# Side-chain substitutions in a minibinder for a bacterial site-specific integrase

Target sequence, from a bacterial site-specific integrase: MINESSAHINPRTTLSPALQAWEIYLADQGSSPHTITAFLGDLRLLASYLPPDRQVSEINLADLNNFLRWMQHERDVPCSPKTLARRITSLKSFFRWLHEGGAIPVNPADKVVQKSVRSPLPEVLSQLEIDRILETAQFYRQKTDPDYRSYLLFKLLLETGIKKGECLSLSPNHIQLDAPEGPLVFIRYASPKNRYKERKLPLSEEWIEAYLEYQSHHSLIDRLFPWSARMLEYVLEDLGKDAGIGKRVSFSMCRWTAAIQDWKEGMEPNQIRQKLGISEVQWREVSRKLHTLSRVVSQEERPPEESMASEAEAN

Starting design, a helical minibinder of 69 residues: DDDRREPRQIRQFVRYLIRRIKRHGGNPRRVARLFRAARKILRRFGGEEARRLERLLEKLFRRFLRRIS

Modelled complex:
């Protein structure tokens, strides 16, 4: 609720003082400094586009649509689709605040179309590609100068779907071979803000056998994979290259591959969400992508990416 | 903290291998690889407990080999 109801924004106020009042409102609502900076930056860009004496009541839908067109097409550095979507959100938030506070009689942002700006579908590995990568990683274990890391890393990512940061933070103590529910890895987070992401994930016998072999050749103290993030990225990239995969294998690709495999095998959606360690809000976009990916893989076709092709819209 | 964590890992490895040997269906080559890995780990940790567990594991593995010969 606005604690500054005595802040006097009226129809004749120009954008600069209105934005100063809005900054206070956002802070009072508990918005993070990063969010406040981004939202105010978006609206300051609008203020620089419009005449400096334009009153808030004079800003109409055409002004907003012209601004959005200018931002997309006529600036030296066009904004990304994600940035465009955020800036539309900022506009709607600001003008809703003005309208609800009585400073403007009509909300001009009401009819600004929030087009569905969807990020591209993630690239995933087919089962054939997975099998080829695993065969290559198995060969690495048999070489004269063996590499035990590549198999262990890739298979872990495929079984668990964990993020790069989670993988880098793993220690041997997070592997629980004798847990009552069977062998597992415990994904831990130090910050209380992130404890909702903590989870226990089962590990296959094949992975455990590879792990014991790996640990017999490596003296592990604090980290399961005691290499830099970039080194492990190279491990995945080189493994895919040697396997003849025409894709750049990455942590993100492995995570999406794990998720789509679970989806296709009929794992309950909420179980997939919890395994991935994401919120219900984040799950909405992830589940839409998994649904689309499962249809593309089944039909060997991809539908055109159009803003009006949303399955969730019931008009 | 690290020194205390290593004995826990050793005990987990030994318990896992014992359960695997008891399961009947182990491929002898896979069981042998697991035994060699566990022995390497135990020798790296050292100490009296690790030596005791190594001797136990050796006895169990030799018994396993005799049963399948």
């Amino acid at each position: 609720m606005i604690n500054e109801s005595s802040a006097h924004i009226n129809p004749r106020t120009t954008l600069s003082p209105a934005l100063q009042a809005w900054e206070i409102y956002l802070a009072d609502q508990g918005s993070s400094p990063h969010t406040i900076t981004a939202f105010l930056g978006d609206l300051r860009l609008l203020a620089s586009y419009l005449p400096p004496d334009r009153q808030v009541s004079e800003i109409n839908l055409a002004d907003l649509n012209n601004f959005l067109r200018w931002m997309q097409h006529e600036r030296d550095v066009p904004c990304s689709p994600k940035t465009l979507a955020r800036r539309i959100t900022s506009l709607k938030s600001f003008f809703r605040w003005l309208h609800e506070g009585g400073a403007i009689p009509v909300n001009p942002a009401d009819k600004v179309v929030q087009k569905s700006v969807r990020s591209p579908l993630p690239e995933v590995l087919s089962q054939l590609e997975i099998d080829r990568i695993l065969e290559t990683a198995q060969f690495y274990r048999q070489k004269t100068d063996p590499d035990y890391r590549s198999y262990l890393l890739f298979k872990l990512l495929l079984e668990t779907g964990i993020k790069k940061g989670e993988c880098l933070s793993l220690s041997p103590n997070h592997i629980q071979l004798d847990a009552p529910e069977g062998p597992l890895v415990f994904i831990r987070y130090a910050s209380p803000k992130n404890r909702y992401k903590e989870r226990k994930l089962p590990l296959s016998e094949e992975w455990i056998e590879a792990y014991l072999e790996y640990q017999s050749h490596h003296s592990l103290i604090d980290r399961l994979f005691p290499w830099s993030a970039r080194m492990l990225e190279y491990v995945l990239e080189d493994l895919g290259k040697d396997a003849g995969i025409g894709k750049r294998v990455s942590f993100s690709m492995c995570r999406w591959t794990a998720a789509i495999q679970d989806w296709k095998e009929g794992m309950e959606p909420n179980q997939i969400r919890q395994k991935l360690g994401i919120s219900e809000v984040q799950w909405r976009e992830v589940s839409r992508k998994l649904h689309t990916l499962s249809r593309v893989v089944s039909q060997e076709e991809r539908p055109p990416e159009e803003s009006m092709a949303s399955e969730a819209e019931a008009n | 903290d690290d020194d205390r964590r290593e004995p826990r890992q050793i005990r987990q490895f030994v318990r896992y291998l014992i359960r695997r040997i008891k399961r009947h269906g182990g491929n002898p080559r896979r069981v042998a690889r697991l035994f060699r890995a566990a022995r390497k780990i135990l020798r790296r940790f050292g100490g009296e407990e690790a030596r005791r567990l190594e001797r136990l594991l050796e006895k169990l593995f030799r018994r396993f080999l005799r049963r399948i010969s």

The site includes a target helix spanning Glu205 to His217, whose exposed face combines glutamates with the hydrophobic Ile208, Tyr211 and Leu212. Beside it lie Pro172 and Asn173, loop residues Ile175 to Ala179 and Pro183, and a second loop from His218 to Ile221. The binder faces this surface with its first two helices. Below, residues numbered above 69 always belong to the target, and all others to the binder.

All structures here are computed models, and every effect on binding is a prediction rather than a measurement. Each candidate is built from the running best and compared with it.

## Contacts with the target's loops and hydrophobic patch

The first candidate combines D2E + Q12K + R44K. Binder Asp2 has no steady target contact. Gln12, in helix 1, hydrogen-bonds to the backbone of target Leu177 and packs against Leu177 and Asp178. Arg44, in helix 2, hydrogen-bonds to the backbone of Gln215, Ser216 and His218 and rests on Ser219. Predicted binding is greatly reduced, and the starting design remains the running best. The complex cannot be modeled reliably, so neither new contacts nor a single responsible substitution can be identified.

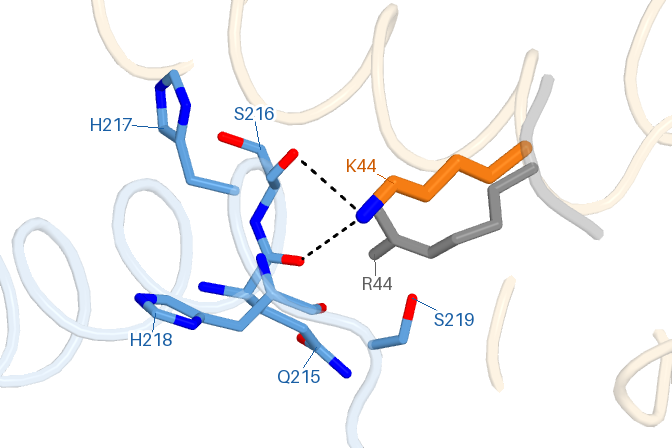
R44K beside target Gln215 to Ser219, with the old side chain in gray, the new one in orange and target residues in blue. Dashes in these pictures mark polar contacts in a single prediction; some don't hold up in repeat predictions, and the text doesn't count them.

Y16H replaces a helix 1 tyrosine that lies against target Pro183, Ile208 and Leu212. The candidate is expected to be a weaker binder and is set aside. Its position on the target is uncertain, but a smaller, more polar histidine ring would plausibly cover this hydrophobic patch less well.

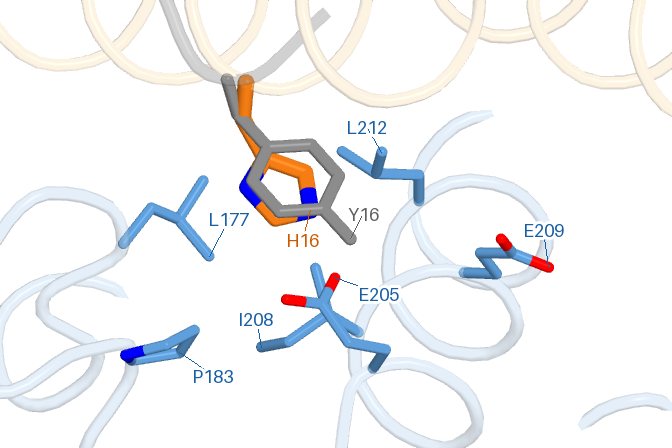
Y16H with target Leu177, Pro183, Glu205, Ile208, Glu209 and Leu212.

Q12Y exchanges the glutamine that packs on the Leu177–Asp178 loop and hydrogen-bonds to its backbone. Predicted binding is unchanged, and Gln12 stays. Tyrosine keeps the packing without the hydrogen bond. Elsewhere, binder Gln9 gains a hydrogen bond to Tyr211, while Arg15 loses its salt bridge with Asp178, among other shifts. The backbone bond at position 12 appears dispensable when packing is preserved.

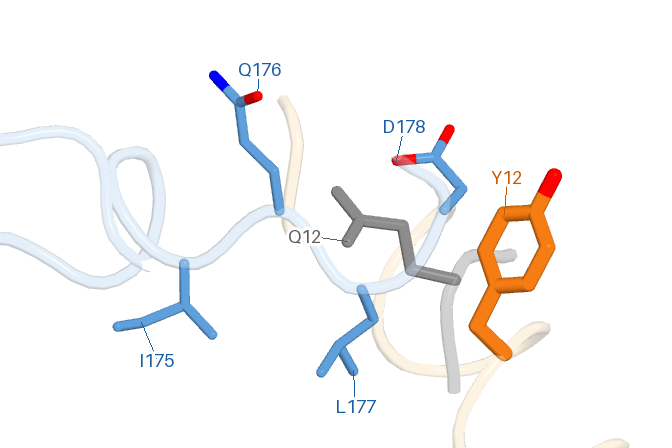
Q12Y against target Ile175, Gln176, Leu177 and Asp178.

## The loop between binder helices 1 and 2

R23N removes a loop arginine that forms a salt bridge with target Glu205. Predicted affinity holds level, and the substitution is not kept. Asn23 makes no steady target contact. The lost bridge probably contributes little, as is common for exposed ion pairs that compete with water.

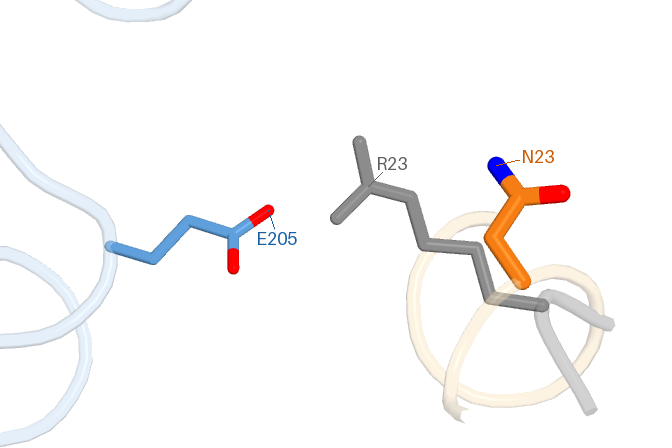
R23N near target Glu205.

Next door, H24P alters a residue with no steady target contact. Predicted binding is improved, and this candidate becomes the running best. Pro24 does not engage the target either, so contacts do not explain the gain. Proline restricts backbone rotation and may help hold the loop in a shape that positions the two helices.

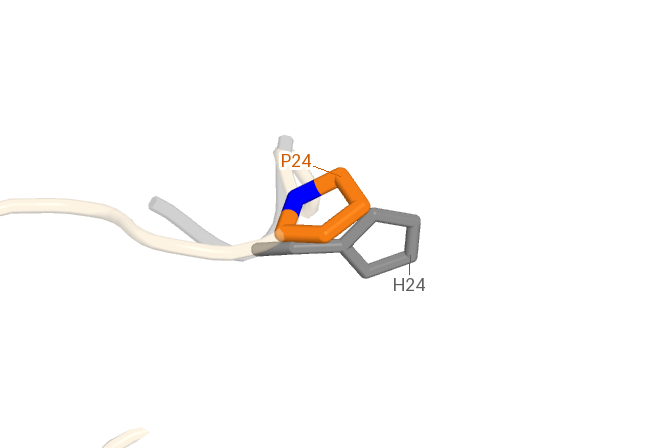
H24P, with no target residue close enough to be drawn.

## Polar contacts along the rim

R5S + Q9Y + R20Y changes three polar residues. Arg5, in the binder's N-terminal loop, packs on Asn173 and pairs with Asp222. In helix 1, Gln9 touches Pro172 and hydrogen-bonds to Gln215, and Arg20 pairs with Glu209. Predicted affinity falls sharply, and none of the three is retained. Ser5 has no steady contact, Tyr9 packs on Pro172 and Gln215 without the hydrogen bond, and Tyr20 only grazes Glu205. Binder Arg33 picks up a bridge to Glu209, but Tyr16 and Arg19 lose contact with Leu177. The accumulated losses may explain the result, though their shares cannot be separated.

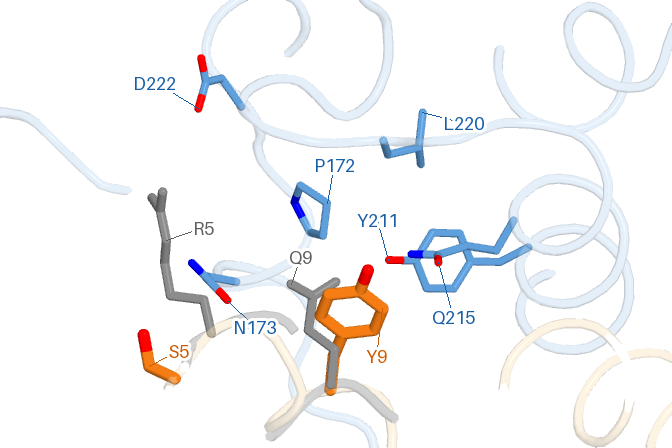
Q9Y and R5S with target Pro172, Asn173, Tyr211, Gln215, Leu220 and Asp222.

R44K is then tested alone. In the running best, Arg44 hydrogen-bonds to the backbone of Gln215 and Ser216 and packs on Ser219. The substitution is predicted to weaken binding and is not adopted here. Lys44 still bonds to the backbone at Gln215 and Ser216, and also at His218, but no longer packs on Ser219. Arginine's broad guanidinium group may suit the end of the target helix better in this design, although the contacts offer only a partial explanation.

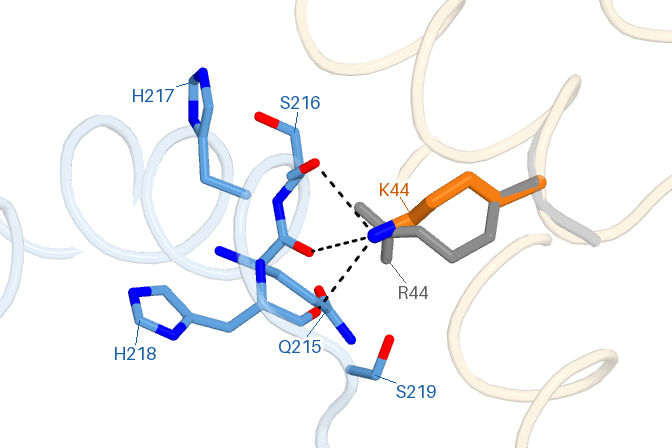
R44K at target Gln215, Ser216, His217, His218 and Ser219.

Q12N shortens by one methylene the side chain that packs on Leu177 and Asp178 and bonds to the Leu177 backbone. Predicted binding is reduced, so glutamine stays. Asn12 scarcely reaches either residue. Since tyrosine also lacks the hydrogen bond yet is tolerated, the likelier cause is insufficient length to pack against the loop.

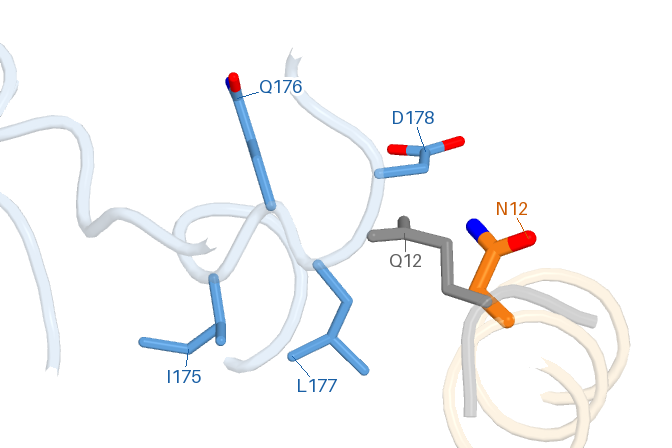
Q12N beside target Ile175 to Asp178.

## The surface around target Leu212

A37Y enlarges a helix 2 alanine whose only contact is target Leu212. Predicted affinity rises, and Tyr37 joins Pro24 in the running best. The ring packs across Leu212, Glu213 and Ser216, and the residue hydrogen-bonds to Glu213. Tyrosine likely suits this spot because it covers nonpolar surface while offering a hydroxyl to the acidic edge. The gain comes despite Gln12 and Tyr16 losing their packing on Leu177, and Leu34 its packing on Leu212.

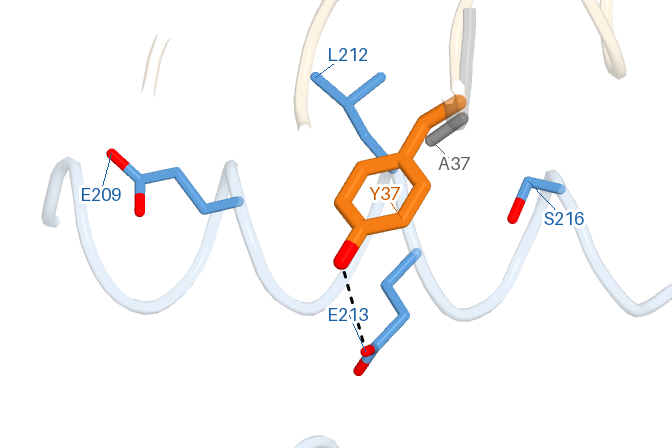
A37Y over target Glu209, Leu212, Glu213 and Ser216.

One helical turn earlier, L34I replaces a leucine that packs on Glu209. The result is expected to be a weaker binder, and Leu34 is retained. Ile34 only brushes Glu209 and Leu212, although Gln12 regains Leu177 and binder Ile41 gains Leu212. Isoleucine branches closer to the backbone, which probably places its bulk too far from the target at this position.

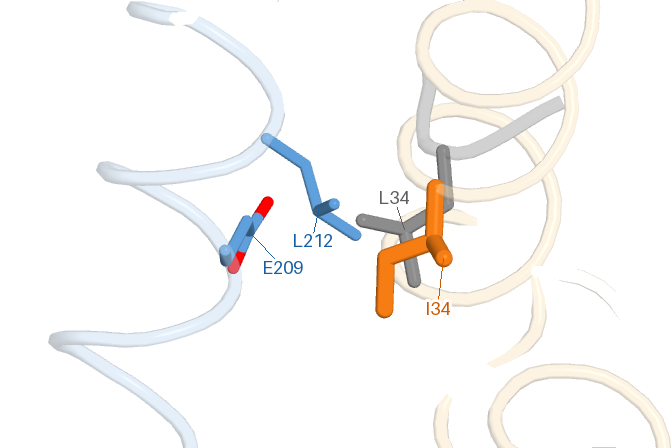
L34I facing target Glu209 and Leu212.

Y16R puts a charged residue in place of the ring that covers Pro183, Ile208 and Leu212. Predicted binding is greatly reduced, and the candidate is discarded. No dependable bound arrangement emerges. Together with the histidine result, this suggests that the patch needs a large, mostly nonpolar partner, even though acidic residues lie nearby.

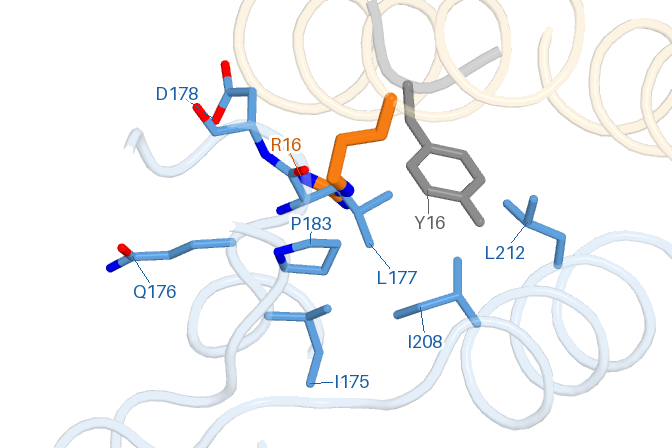
Y16R laid onto the earlier design's pose, with target Ile175 to Asp178, Pro183, Ile208 and Leu212.

In D2R + A38I + R44K, neither Asp2 nor Ala38, in helix 2, starts with a steady target contact. Arg44 bonds to the backbone of Gln215, Ser216 and His218 and packs on Ser216 and Ser219. Predicted binding is greatly improved, and all three substitutions enter the running best. Ile38 now packs on Leu212, Arg2 makes no steady contact, and Lys44 only skims Ser216 to Ser219. Gln12 and Tyr16 recover their packing on Leu177 and Arg20 packs on Glu205, while Tyr37 leaves Ser216 and Gln9 loses a hydrogen bond to Asn173.

Added hydrophobic packing by Ile38 is a plausible contributor, as is more positive charge opposite an acidic site, but no candidate isolates either effect. Because R44K alone is predicted to weaken an earlier design, Lys44 may simply be carried along by the other two.

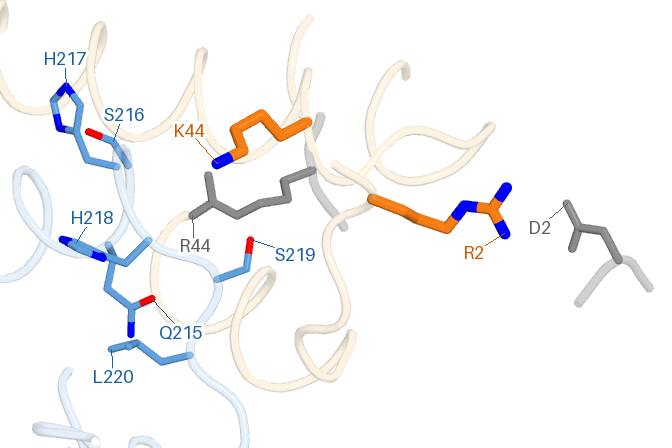
R44K and D2R, with target Gln215 to Leu220.

## Helix 1 contacts and the outlying helix 3

Q9L + R20L + E58L introduces three leucines. Gln9 lies only loosely against Pro172, Tyr211 and Gln215, Arg20 packs and pairs with Glu205, and Glu58, in helix 3, has no steady contact. Predicted binding is unchanged, and the running best stands. Leu9 packs on Pro172, whereas Leu20 and Leu58 make no steady contact. Binder Arg5 gains Asn173 and Asp222 and Glu6 gains Ile221, while Arg30 loses Glu206 and Arg33 its packing on Glu209. These peripheral changes may offset one another.

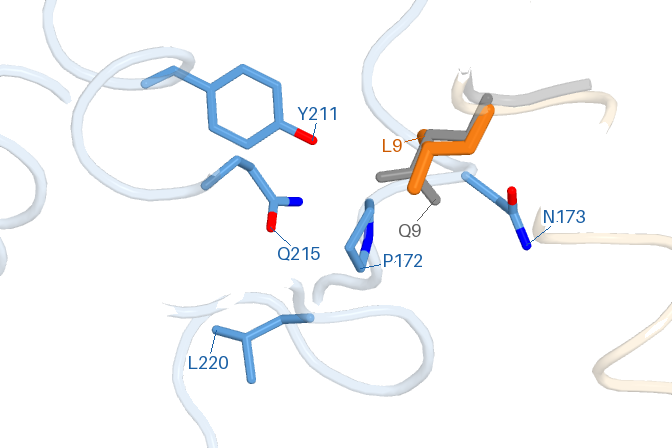
Q9L with target Pro172, Asn173, Tyr211, Gln215 and Leu220.

F13M replaces a helix 1 phenylalanine set among Leu177, Tyr211, Leu212 and Gln215. The candidate is expected to bind about as well and is not carried forward. Met13 keeps all of these contacts except Tyr211. Gln9 gains contacts with Pro172 and Asn173, and Gln12 loses its packing on Leu177. A sizable hydrophobic side chain appears sufficient here, with or without a ring.

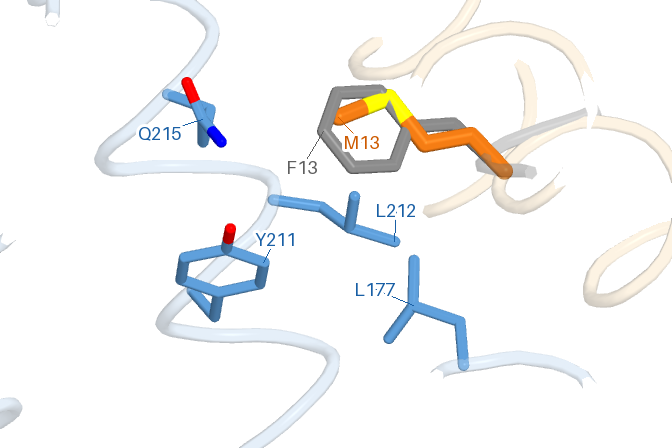
F13M among target Leu177, Tyr211, Leu212 and Gln215.

Q9L alone changes the glutamine that skirts Pro172, Tyr211 and Gln215. Predicted affinity again stays level, so Gln9 remains. Leu9 packs on Pro172 and Ile221, binder Arg2 and Arg5 also reach Ile221, and Arg5 pairs with Asp222. However, Phe13, Arg20 and Arg33 lose packing on Gln215, Glu205 and Glu209, respectively. The substitution seems to redistribute contacts without a net benefit.

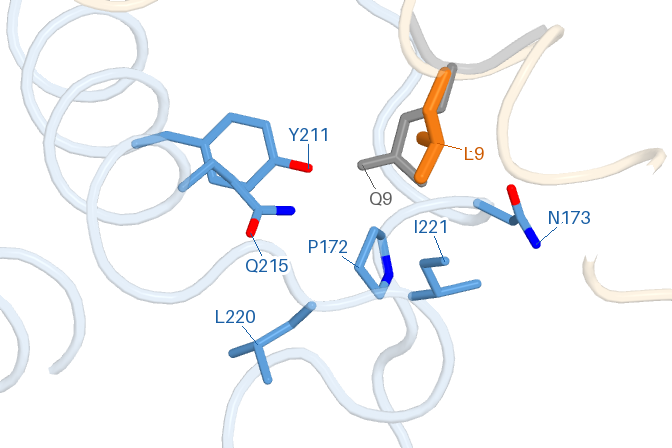
Q9L with target Pro172, Asn173, Tyr211, Gln215, Leu220 and Ile221.

R52E reverses a charge in helix 3, at a position with no steady target contact. It is predicted neither to strengthen nor to weaken binding and is left out. Glu52 also stays clear of the target, and the only loss is the packing of Arg33 on Glu209. Charge at this position, outside the interface, seems to matter little.

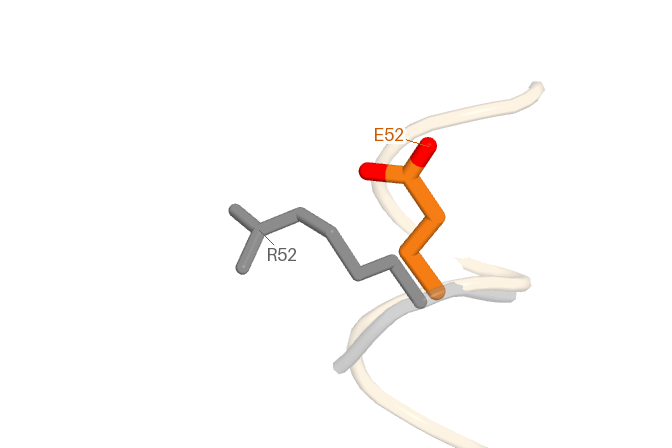
R52E, with no target residue near enough to be shown.

## Helix 2 against the target helix

I38Y exchanges the isoleucine that packs on Leu212 for an aromatic residue. Predicted affinity falls steeply, and Ile38 is kept. Tyr38 still touches Leu212, but Gln12 loses its packing on Leu177, Arg30 its bridge to Glu206 and Arg33 its packing on Glu209. Similar losses occur in neutral candidates, so they do not account for the size of the drop. The larger ring may crowd the space between the binder's helices and the target.

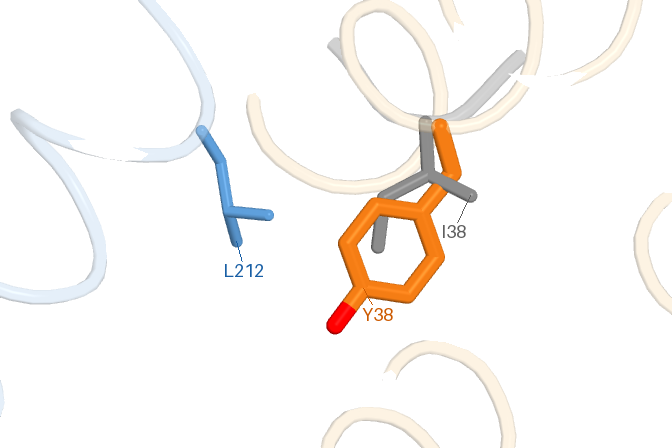
I38Y against target Leu212.

## The resulting design and the site's preferences

The best design overall carries D2R + H24P + A37Y + A38I + R44K. It is expected to be a much stronger binder than the starting design, and its interface is modeled with confidence.

Final sequence: DRDRREPRQIRQFVRYLIRRIKRPGGNPRRVARLFRYIRKILRKFGGEEARRLERLLEKLFRRFLRRIS

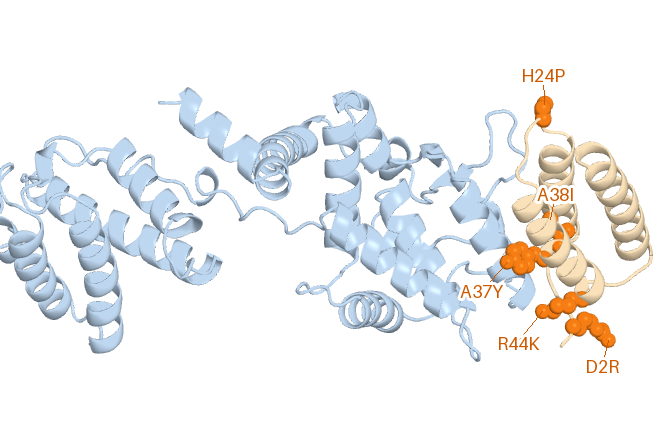
The whole final complex, with the target in pale blue, the binder in pale orange and side chains that differ from the start as orange spheres.

The predictions favor a hydrophobic center around target Leu212 and Leu177, covered by binder positions 13, 16, 37 and 38. Position 13 accepts phenylalanine or methionine. Position 16 favors tyrosine over histidine or arginine, and position 37 favors a tyrosine that also reaches Glu213. Position 38 is best served by isoleucine among the residues tried, although its benefit is seen only in combination. Nearby, position 34 prefers leucine, and position 12 needs the reach of glutamine or tyrosine. Proline is favored at loop position 24, without touching the target.

Around this center, binder arginines 15, 20, 23, 30 and 33 pair with target Asp178, Glu205, Glu206 and Glu209, while Lys40 and Ile41 lie against Gln215 to His217. An individual rim salt bridge can be expendable, as at position 23. The predictions argue against replacing several polar interface residues at once without restoring their contacts, and against lysine at position 44 as a lone change. They also disfavor a short side chain at 12, a small polar ring or a charge at 16, isoleucine at 34 and a bulky tyrosine at 38.